Reading a nanobody interface on a bacterial winged helix-turn-helix protein

The binder covers a largely helical face of this bacterial winged helix-turn-helix domain-containing protein, along with neighbouring loops and strands.

Target: RLQARWKDKPIALMPNEYRLLRYLMEQPGHVFSRGQLIAALGKNEQPIDERTVDAWVSRLRRALRDVGAGYPLRTVRSLGYVLDKP

Starting nanobody, numbered sequentially along the chain: QVQLQESGGGLVQAGGSLRLSCAASGSLSDILTMGWYRQAPGKQRELVAAITSDGYLEYANSVKGRFTISRDNAANTVYLQMNSLKPEDTAVYYCNVMDLDDYGEPDDYWGQGTQVTVSS

Structure prediction before any mutation:
Amino acid sequence: RLQARWKDKPIALMPNEYRLLRYLMEQPGHVFSRGQLIAALGKNEQPIDERTVDAWVSRLRRALRDVGAGYPLRTVRSLGYVLDKP
Amino acid sequence: QVQLQESGGGLVQAGGSLRLSCAASGSLSDILTMGWYRQAPGKQRELVAAITSDGYLEYANSVKGRFTISRDNAANTVYLQMNSLKPEDTAVYYCNVMDLDDYGEPDDYWGQGTQVTVSS
């Protein structure tokens, strides 16, 4: 079981926020639409929509700020979300 | 402009139950999630349970099977039914409402917190 860390500090993430972060980190700098995130992170047991993706992004942003990682996860208006390169 | 009224905390024996409620009122544009966090002394605040406006549910592993979150959308009220309570559940429980502003950015609103104490 993997745990996200920033400079050896654990980041407090729920499983879906961890999955989101891991997916974004595979292609830093790539803007993902909400539809792309739904397709990549959705599960059969609970359908998700854009509002669920927005909730996960918002909680992930809070978690990153809390450990001192700043604001690397940005909204690109009308397009989606991007995780900046380090 | 946004008011959160929490109720339902208190002192209970281990194995007992409590039901928390939180009614949100005021200038809420577009509720994204409602949920409950808790903070025990000396620990970070942690998410206990959340429900999105479309009904997606999330629980911390430590409470799965014991706690149930639900909502009444007409009343903008969220509930947390806590069963089989353990001393480890002792904490201040905070209602959280995340709303989207006119620019699509999240705003967090927090209740004052309600103490839950589970005695052995």
């Amino acid at each position: 079981r993997l745990q996200a860390r920033w400079k050896d500090k654990p980041i407090a993430l729920m499983p879906n926020e961890y999955r989101l972060l891991r997916y974004l980190m595979e292609q830093p700098g790539h803007v993902f639409s909400r539809g792309q995130l739904i397709a990549a992170l959705g599960k059969n047991e609970q359908p998700i929509d854009e509002r669920t993706v927005d909730a996960w992004v918002s909680r992930l942003r809070r978690a990153l700020r809390d450990v001192g990682a700043g604001y690397p996860l940005r909204t690109v208006r009308s397009l989606g979300y991007v995780l900046d390169k380090p | 402009q946004v008011q959160l009224q929490e109720s339902g905390g208190g002192l209970v024996q281990a194995g007992g139950s409590l039901r928390l409620s939180c009614a949100a009122s005021g200038s809420l544009s577009d509720i994204l999630t409602m949920g409950w966090y808790r903070q025990a002394p000396g620990k970070q605040r942690e998410l206990v349970a959340a429900i999105t406006s479309d009904g997606y549910l999330e629980y911390a592993n430590s409470v799965k099977g014991r706690f149930t979150i639900s909502r009444d959308n007409a009343a903008n009220t969220v509930y947390l039914q806590m069963n089989s309570l353990k001393p480890e559940d002792t904490a201040v429980y905070y209602c959280n409402v995340m709303d989207l502003d006119d620019y699509g950015e999240p705003d967090d609103y927090w209740g004052q917190g309600t103490q839950v104490t589970v005695s052995s």

All structures and binding changes here are computed, and none has been checked by experiment. Each mutant is built from and compared with the template, the best design so far. Swaps are always in the binder.

If I introduce D30->F + Y56->F + Y59->R + D108->N, does predicted binding go down? The aspartates form salt bridges with target R51 and R62. Y56 hydrogen-bonds to target N16 amid loop and helix contacts, and Y59 grazes target M14. Yes, predicted binding drops, with no reliable pose. Removing acids from an arginine-rich surface is a plausible cause.

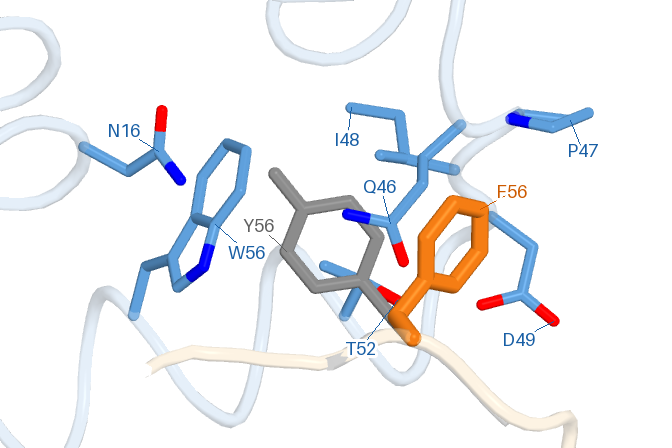
Y56->F overlaid on the template's pose near target N16, Q46 and W56, with the old side chain gray, the new orange and the target blue. The close-ups each come from a single predicted structure, whose polar contacts are dashed; the text counts only contacts that most of the models share.

What's the verdict on D30->E + I31->V + L32->Q + D108->Y? In CDR1, D30 and the I31 backbone hold target R51, while L32 rests against target R51, D54 and A55. D108 pairs with target R62. Unfavourable, with weaker predicted binding and uncertain placement. Giving up a nonpolar contact and a charge pair may both hurt.

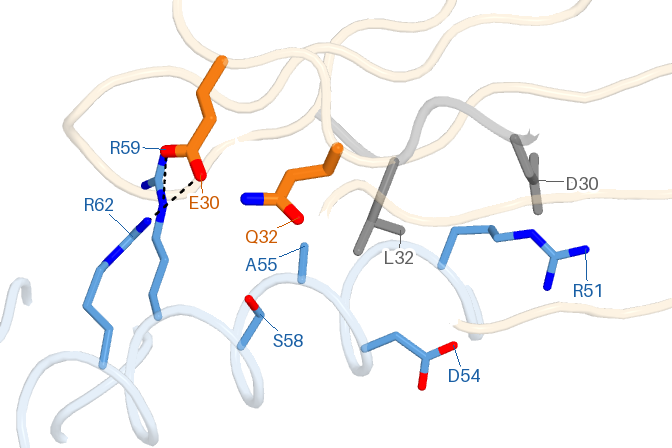
L32->Q and D30->E near target R51, D54 and A55.

How would you characterise D30->T + D54->Y + Y59->H + P106->L? D30 pairs with target R51, and binder D54 sits near the like-charged target D49. Y59 and P106 meet target M14 and S58, respectively. Unfavourable: modelled binding suffers and the pose is doubtful. Losing the D30 charge may outweigh any relief of repulsion.

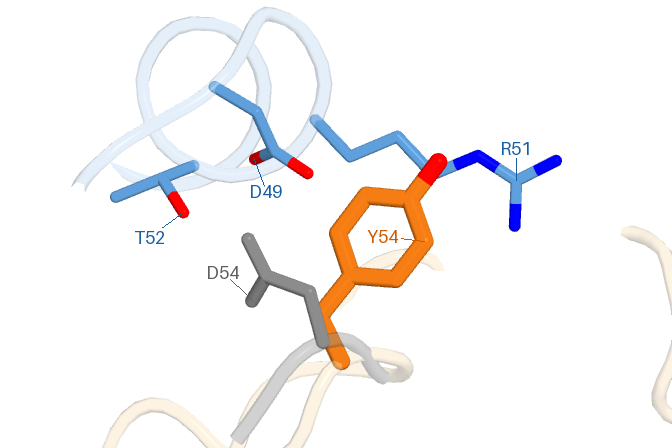
D54->Y near target D49, R51 and T52.

Does D30->T + S53->F + Y56->H + N96->T enhance predicted binding? D30 and S53 both bond to target R51, Y56 lies against target I48 and W56, and N96 brushes target R62. No, it reduces predicted binding, leaving no dependable pose. Stripping R51 of polar partners is one likely cost.

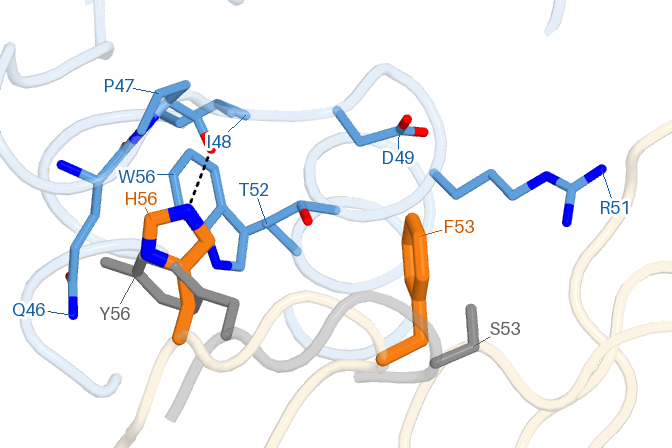
Y56->H and S53->F near target I48, R51 and W56.

Is T52->I + E58->D + Y59->F + G104->D predicted to bind worse? Binder T52 skims target T52 and A55. E58 bonds to target W56 and R59 but lies near the target's acidic E17. Y59 grazes target M14, and G104 has no steady partner. No, it is predicted to bind far better, and becomes the template.

I52 now nestles against target R51, T52 and A55, and binder D54 gains contacts with target R51 and T52. The shorter D58 keeps its bonds without crowding E17, while F59 and D104 add no evident contact. Better packing and less repulsion probably help, though neither is tested alone.

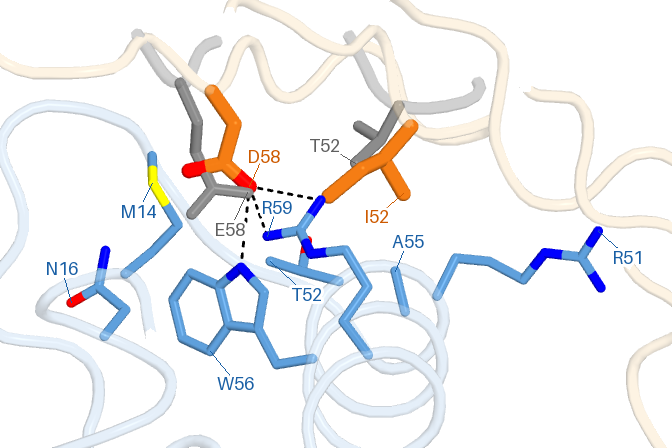
E58->D and T52->I near target A55, W56 and R59.

Is weaker binding expected from Y56->R + L57->W? In CDR2, Y56 hydrogen-bonds to target N16 and N44 and lies against Q46, I48, T52 and W56 there. The L57 backbone bonds to target Q46. Yes, much weaker binding is predicted, with no trustworthy pose. A flexible, charged arginine may substitute poorly for the flat ring.

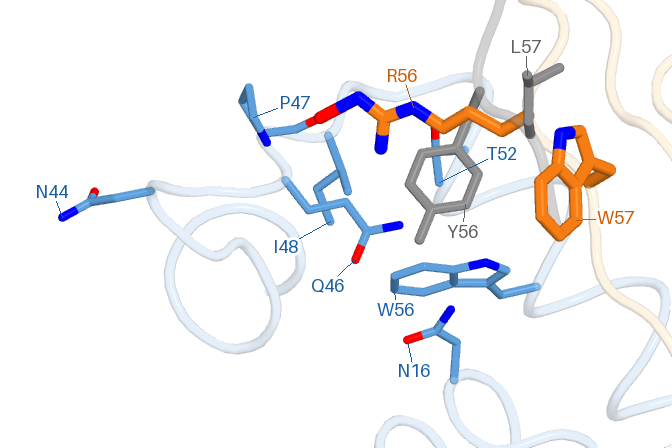
Y56->R and L57->W near target Q46, I48 and W56.

If I introduce A50->Q + M98->S, does modelled binding go down? A50 just reaches target R59, and M98 in CDR3 leans on target S58 and R59. Yes, predicted binding falls sharply and the pose is unresolved. Serine may leave a gap, while glutamine may crowd its site.

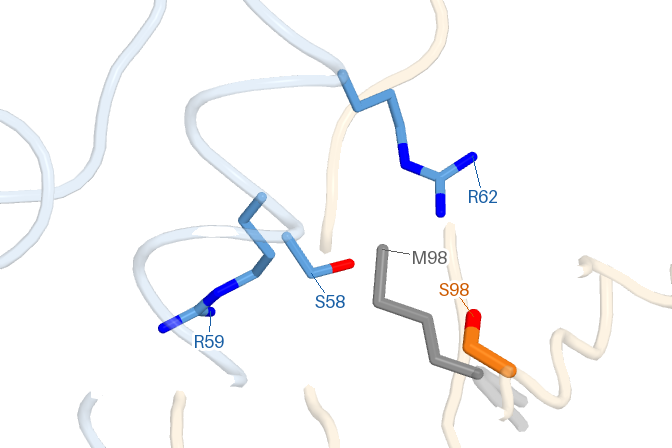
M98->S near target S58, R59 and R62.

What's the verdict on I31->E + L32->K + I52->L + M98->Y? The first three all contact target R51, with L32 and I52 also covering target A55. M98 meets target S58 and R59. Very unfavourable: predicted binding is far weaker, without a credible pose. Lysine beside R51 could be repelled, and the nonpolar fit may be spoiled.

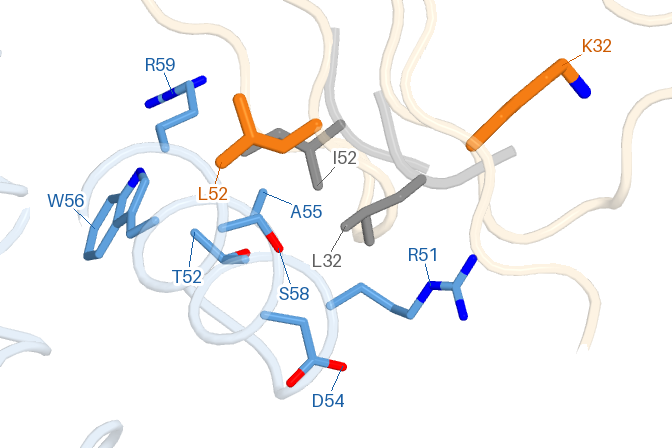
I52->L and L32->K overlaid on the template's pose near target R51 and A55.

How would you characterise Y56->I + N96->R + L100->A + E105->T? Y56 spans the target's Q46 loop and W56, and N96 hydrogen-bonds to target R62. L100 and E105 lightly touch target R51 and R61, respectively. Unfavourable: computed binding suffers badly, and placement is uncertain. The ring is gone, and R96 would plausibly repel R62.

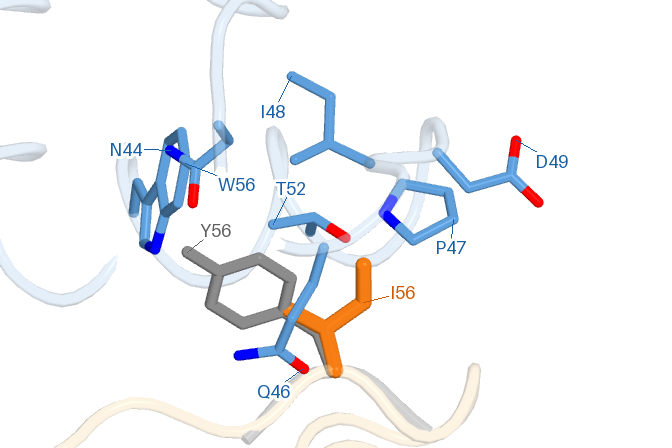
Y56->I overlaid on the template's pose near target Q46, I48 and W56.

Does L32->A + D58->Q + F59->I enhance computed binding? L32 covers target A55 and its neighbours, D58 bonds to target W56 and R59, and F59 skims target M14. No, predicted binding is greatly reduced, with no settled pose. Alanine offers less surface and glutamine cannot form a salt bridge, so either could be responsible.

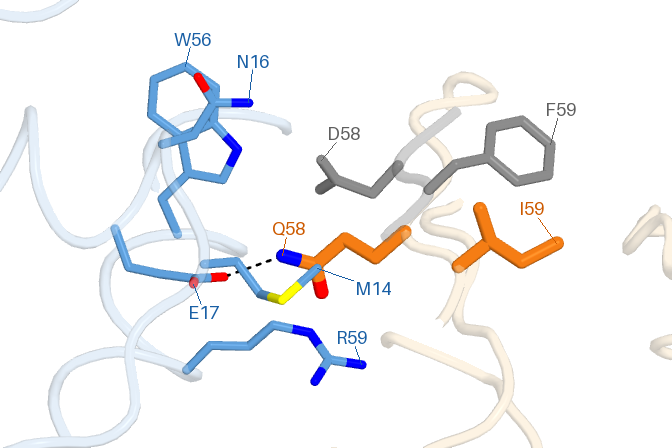
D58->Q and F59->I near target M14, W56 and R59.

Is T33->E + E105->D expected to bind worse? T33 sits against target A55, and E105 only brushes target R61. No, it is predicted to bind better, and becomes the template. E33 forms a salt bridge with target R59, as D105 does with R61, and framework Q44 gains a hydrogen bond to the target's P10 backbone. Since glutamate at 105 is already acidic, geometry seems to matter alongside charge.

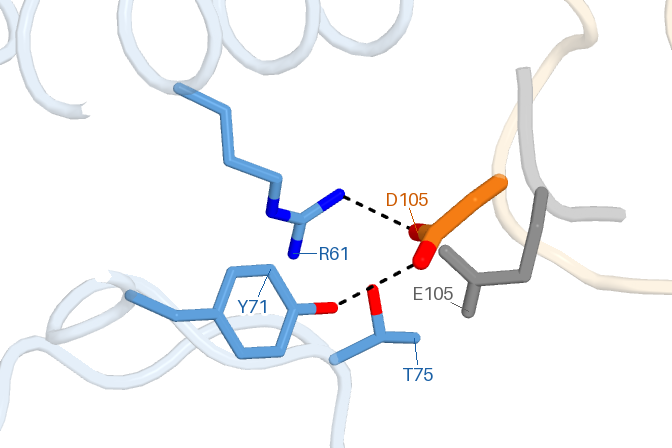
E105->D near target R61, Y71 and T75.

Is weaker binding predicted for L32->W + L57->V? L32 fits against target R51, D54 and A55, and L57 bonds to target Q46 through its backbone. Yes, far weaker binding is expected, and the pose is unreliable. Tryptophan may be too bulky, although valine could also disturb CDR2.

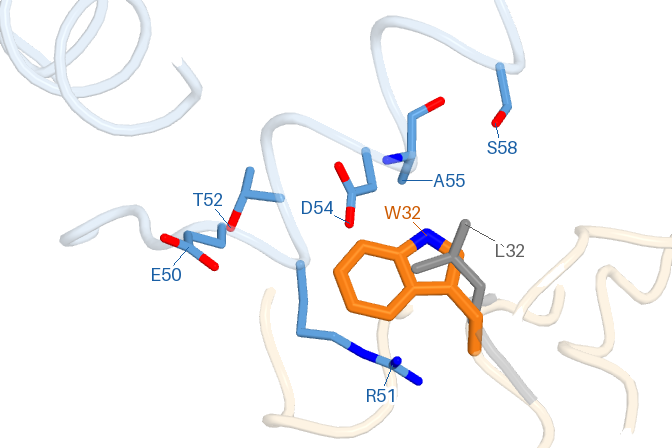
L32->W overlaid on the template's pose near target R51, D54 and A55.

If I introduce L57->K + L100->F + P106->A, does computed binding go down? L57 has its backbone bond to target Q46, L100 grazes target R51, and P106 rests on target S58. No, predicted binding holds about steady, so the template stays. K57 keeps the backbone bond. F100 reaches target D54 and binder Y103 meets target R77, while A106 loosens from S58 and binder D104 leaves target T75. Gains and losses may cancel.

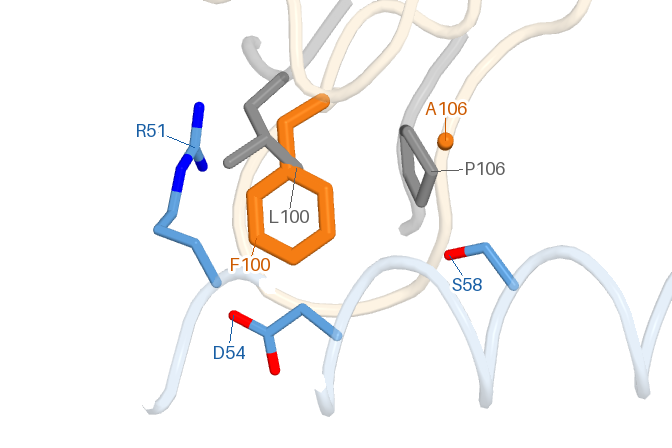
L100->F and P106->A near target R51, D54 and S58.

What's the verdict on L32->N + I52->L? Both original side chains press against target R51 and A55. Strongly unfavourable, with much weaker predicted binding and no convincing pose. Asparagine is polar and leucine branches differently from isoleucine, so this shared patch may depend on both greasiness and shape.

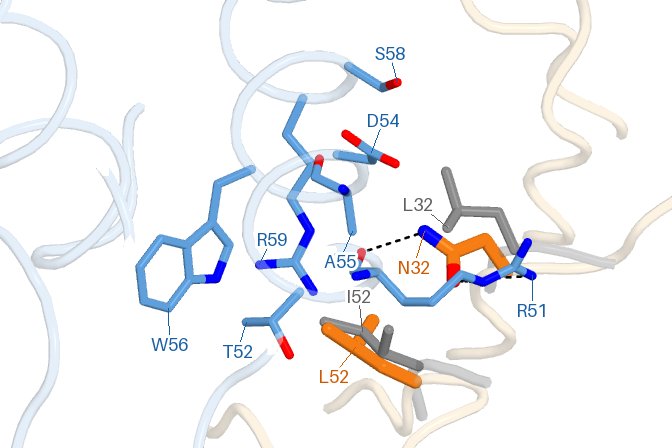
I52->L and L32->N near target R51, T52 and A55.

How would you characterise E33->Q + L57->D + L100->F? E33 pairs with target R59, the L57 backbone bonds to target Q46, and L100 skims target R51. Unfavourable: predicted binding suffers. Q33 keeps only a hydrogen bond to R59, D57 loses the backbone bond, and binder Q44 and N96 lose their hydrogen bonds. New contacts from F100 to target D54 and from D58 to target M14 apparently cannot compensate.

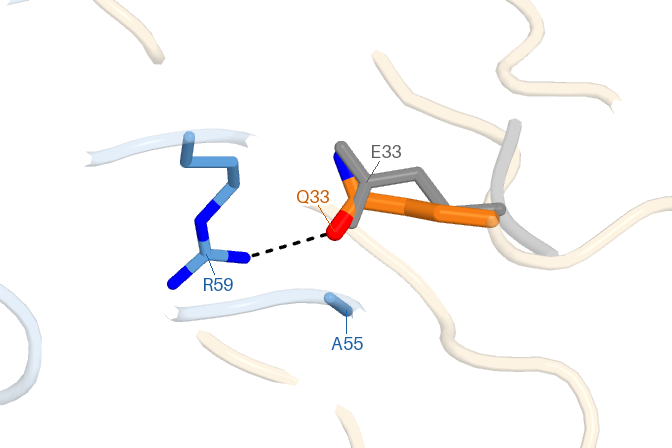
E33->Q near target A55 and R59.

Does L32->E + D58->G + D108->R enhance modelled binding? L32 lies against target R51, D54 and A55, while D58 and D108 pair with target R59 and R62. No, it sharply reduces predicted binding, and no firm pose emerges. Those salt bridges become impossible, and the new charges could repel target D54 and R62.

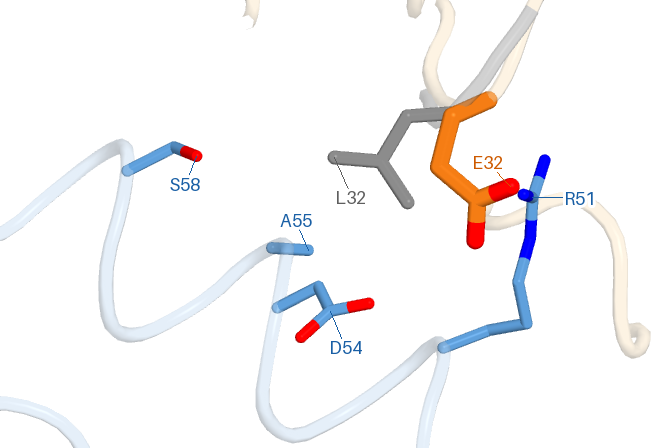
L32->E overlaid on the template's pose near target R51, D54 and A55.

Is D54->N + L100->F + P106->A predicted to bind worse? Binder D54 hydrogen-bonds to target T52 but sits against the acidic target D49. L100 grazes target R51, and P106 rests on target S58. No, it is predicted to bind better, and becomes the template.

N54 hydrogen-bonds to both D49 and T52, turning a repulsion into an attraction. F100 meets target D54, A106 eases off S58, and binder D104 and D105 gain contacts with target T75 and R61. The other two swaps were neutral alongside L57->K, which points to N54 as the likely help without isolating it.

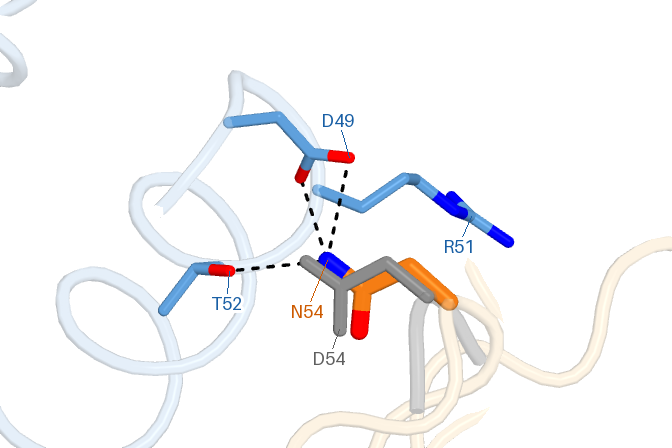
D54->N near target D49, R51 and T52.

Is weaker binding expected from L32->G + Y56->F? L32 covers target R51, D54 and A55, and Y56 lies against target Q46, I48, T52 and W56. Yes, weaker binding is predicted. F56 preserves the ring contacts, but G32 retains only a slight touch on R51. F100 gains contact with that arginine, while D105 fits less closely against target R61. The missing leucine is the likelier cause.

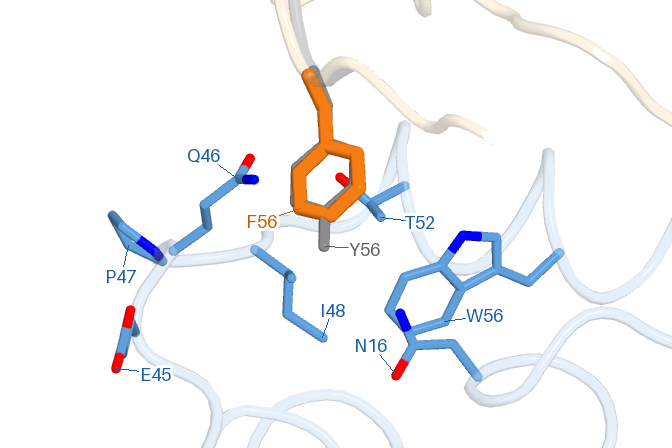
Y56->F near target Q46, I48, T52 and W56.

The best design overall is the template established by D54->N + L100->F + P106->A. It also carries T52->I + E58->D + Y59->F + G104->D and T33->E + E105->D. It has a confidently modelled interface and is predicted to bind far better than the start.

Its sequence: QVQLQESGGGLVQAGGSLRLSCAASGSLSDILEMGWYRQAPGKQRELVAAIISNGYLDFANSVKGRFTISRDNAANTVYLQMNSLKPEDTAVYYCNVMDFDDYDDADDYWGQGTQVTVSS

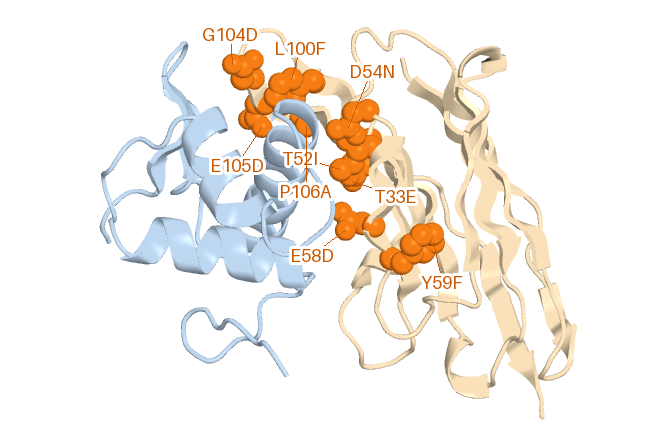
The whole final complex, with the target pale blue, the binder pale orange and side chains that differ from the start as orange spheres.

So what does this target want? The predictions favour acids facing its arginines: binder D30 to R51, E33 and D58 to R59, D104 to R34, D105 to R61, and D108 to R62. Beside the target's own acids, they prefer the neutral N54 at D49 and the short D58, which stays clear of E17.

They also favour a snug nonpolar core, with binder L32 and I52 over target R51 and A55, M98 on target S58, and an aromatic ring at binder position 56 against target I48 and W56. Every mutant replacing L32 or Y56 fares worse, though always alongside other swaps. On this computed evidence, avoid changing the size or polarity of L32, removing the ring at 56, neutralising the paired acids, or pointing positive charges at the target's arginines.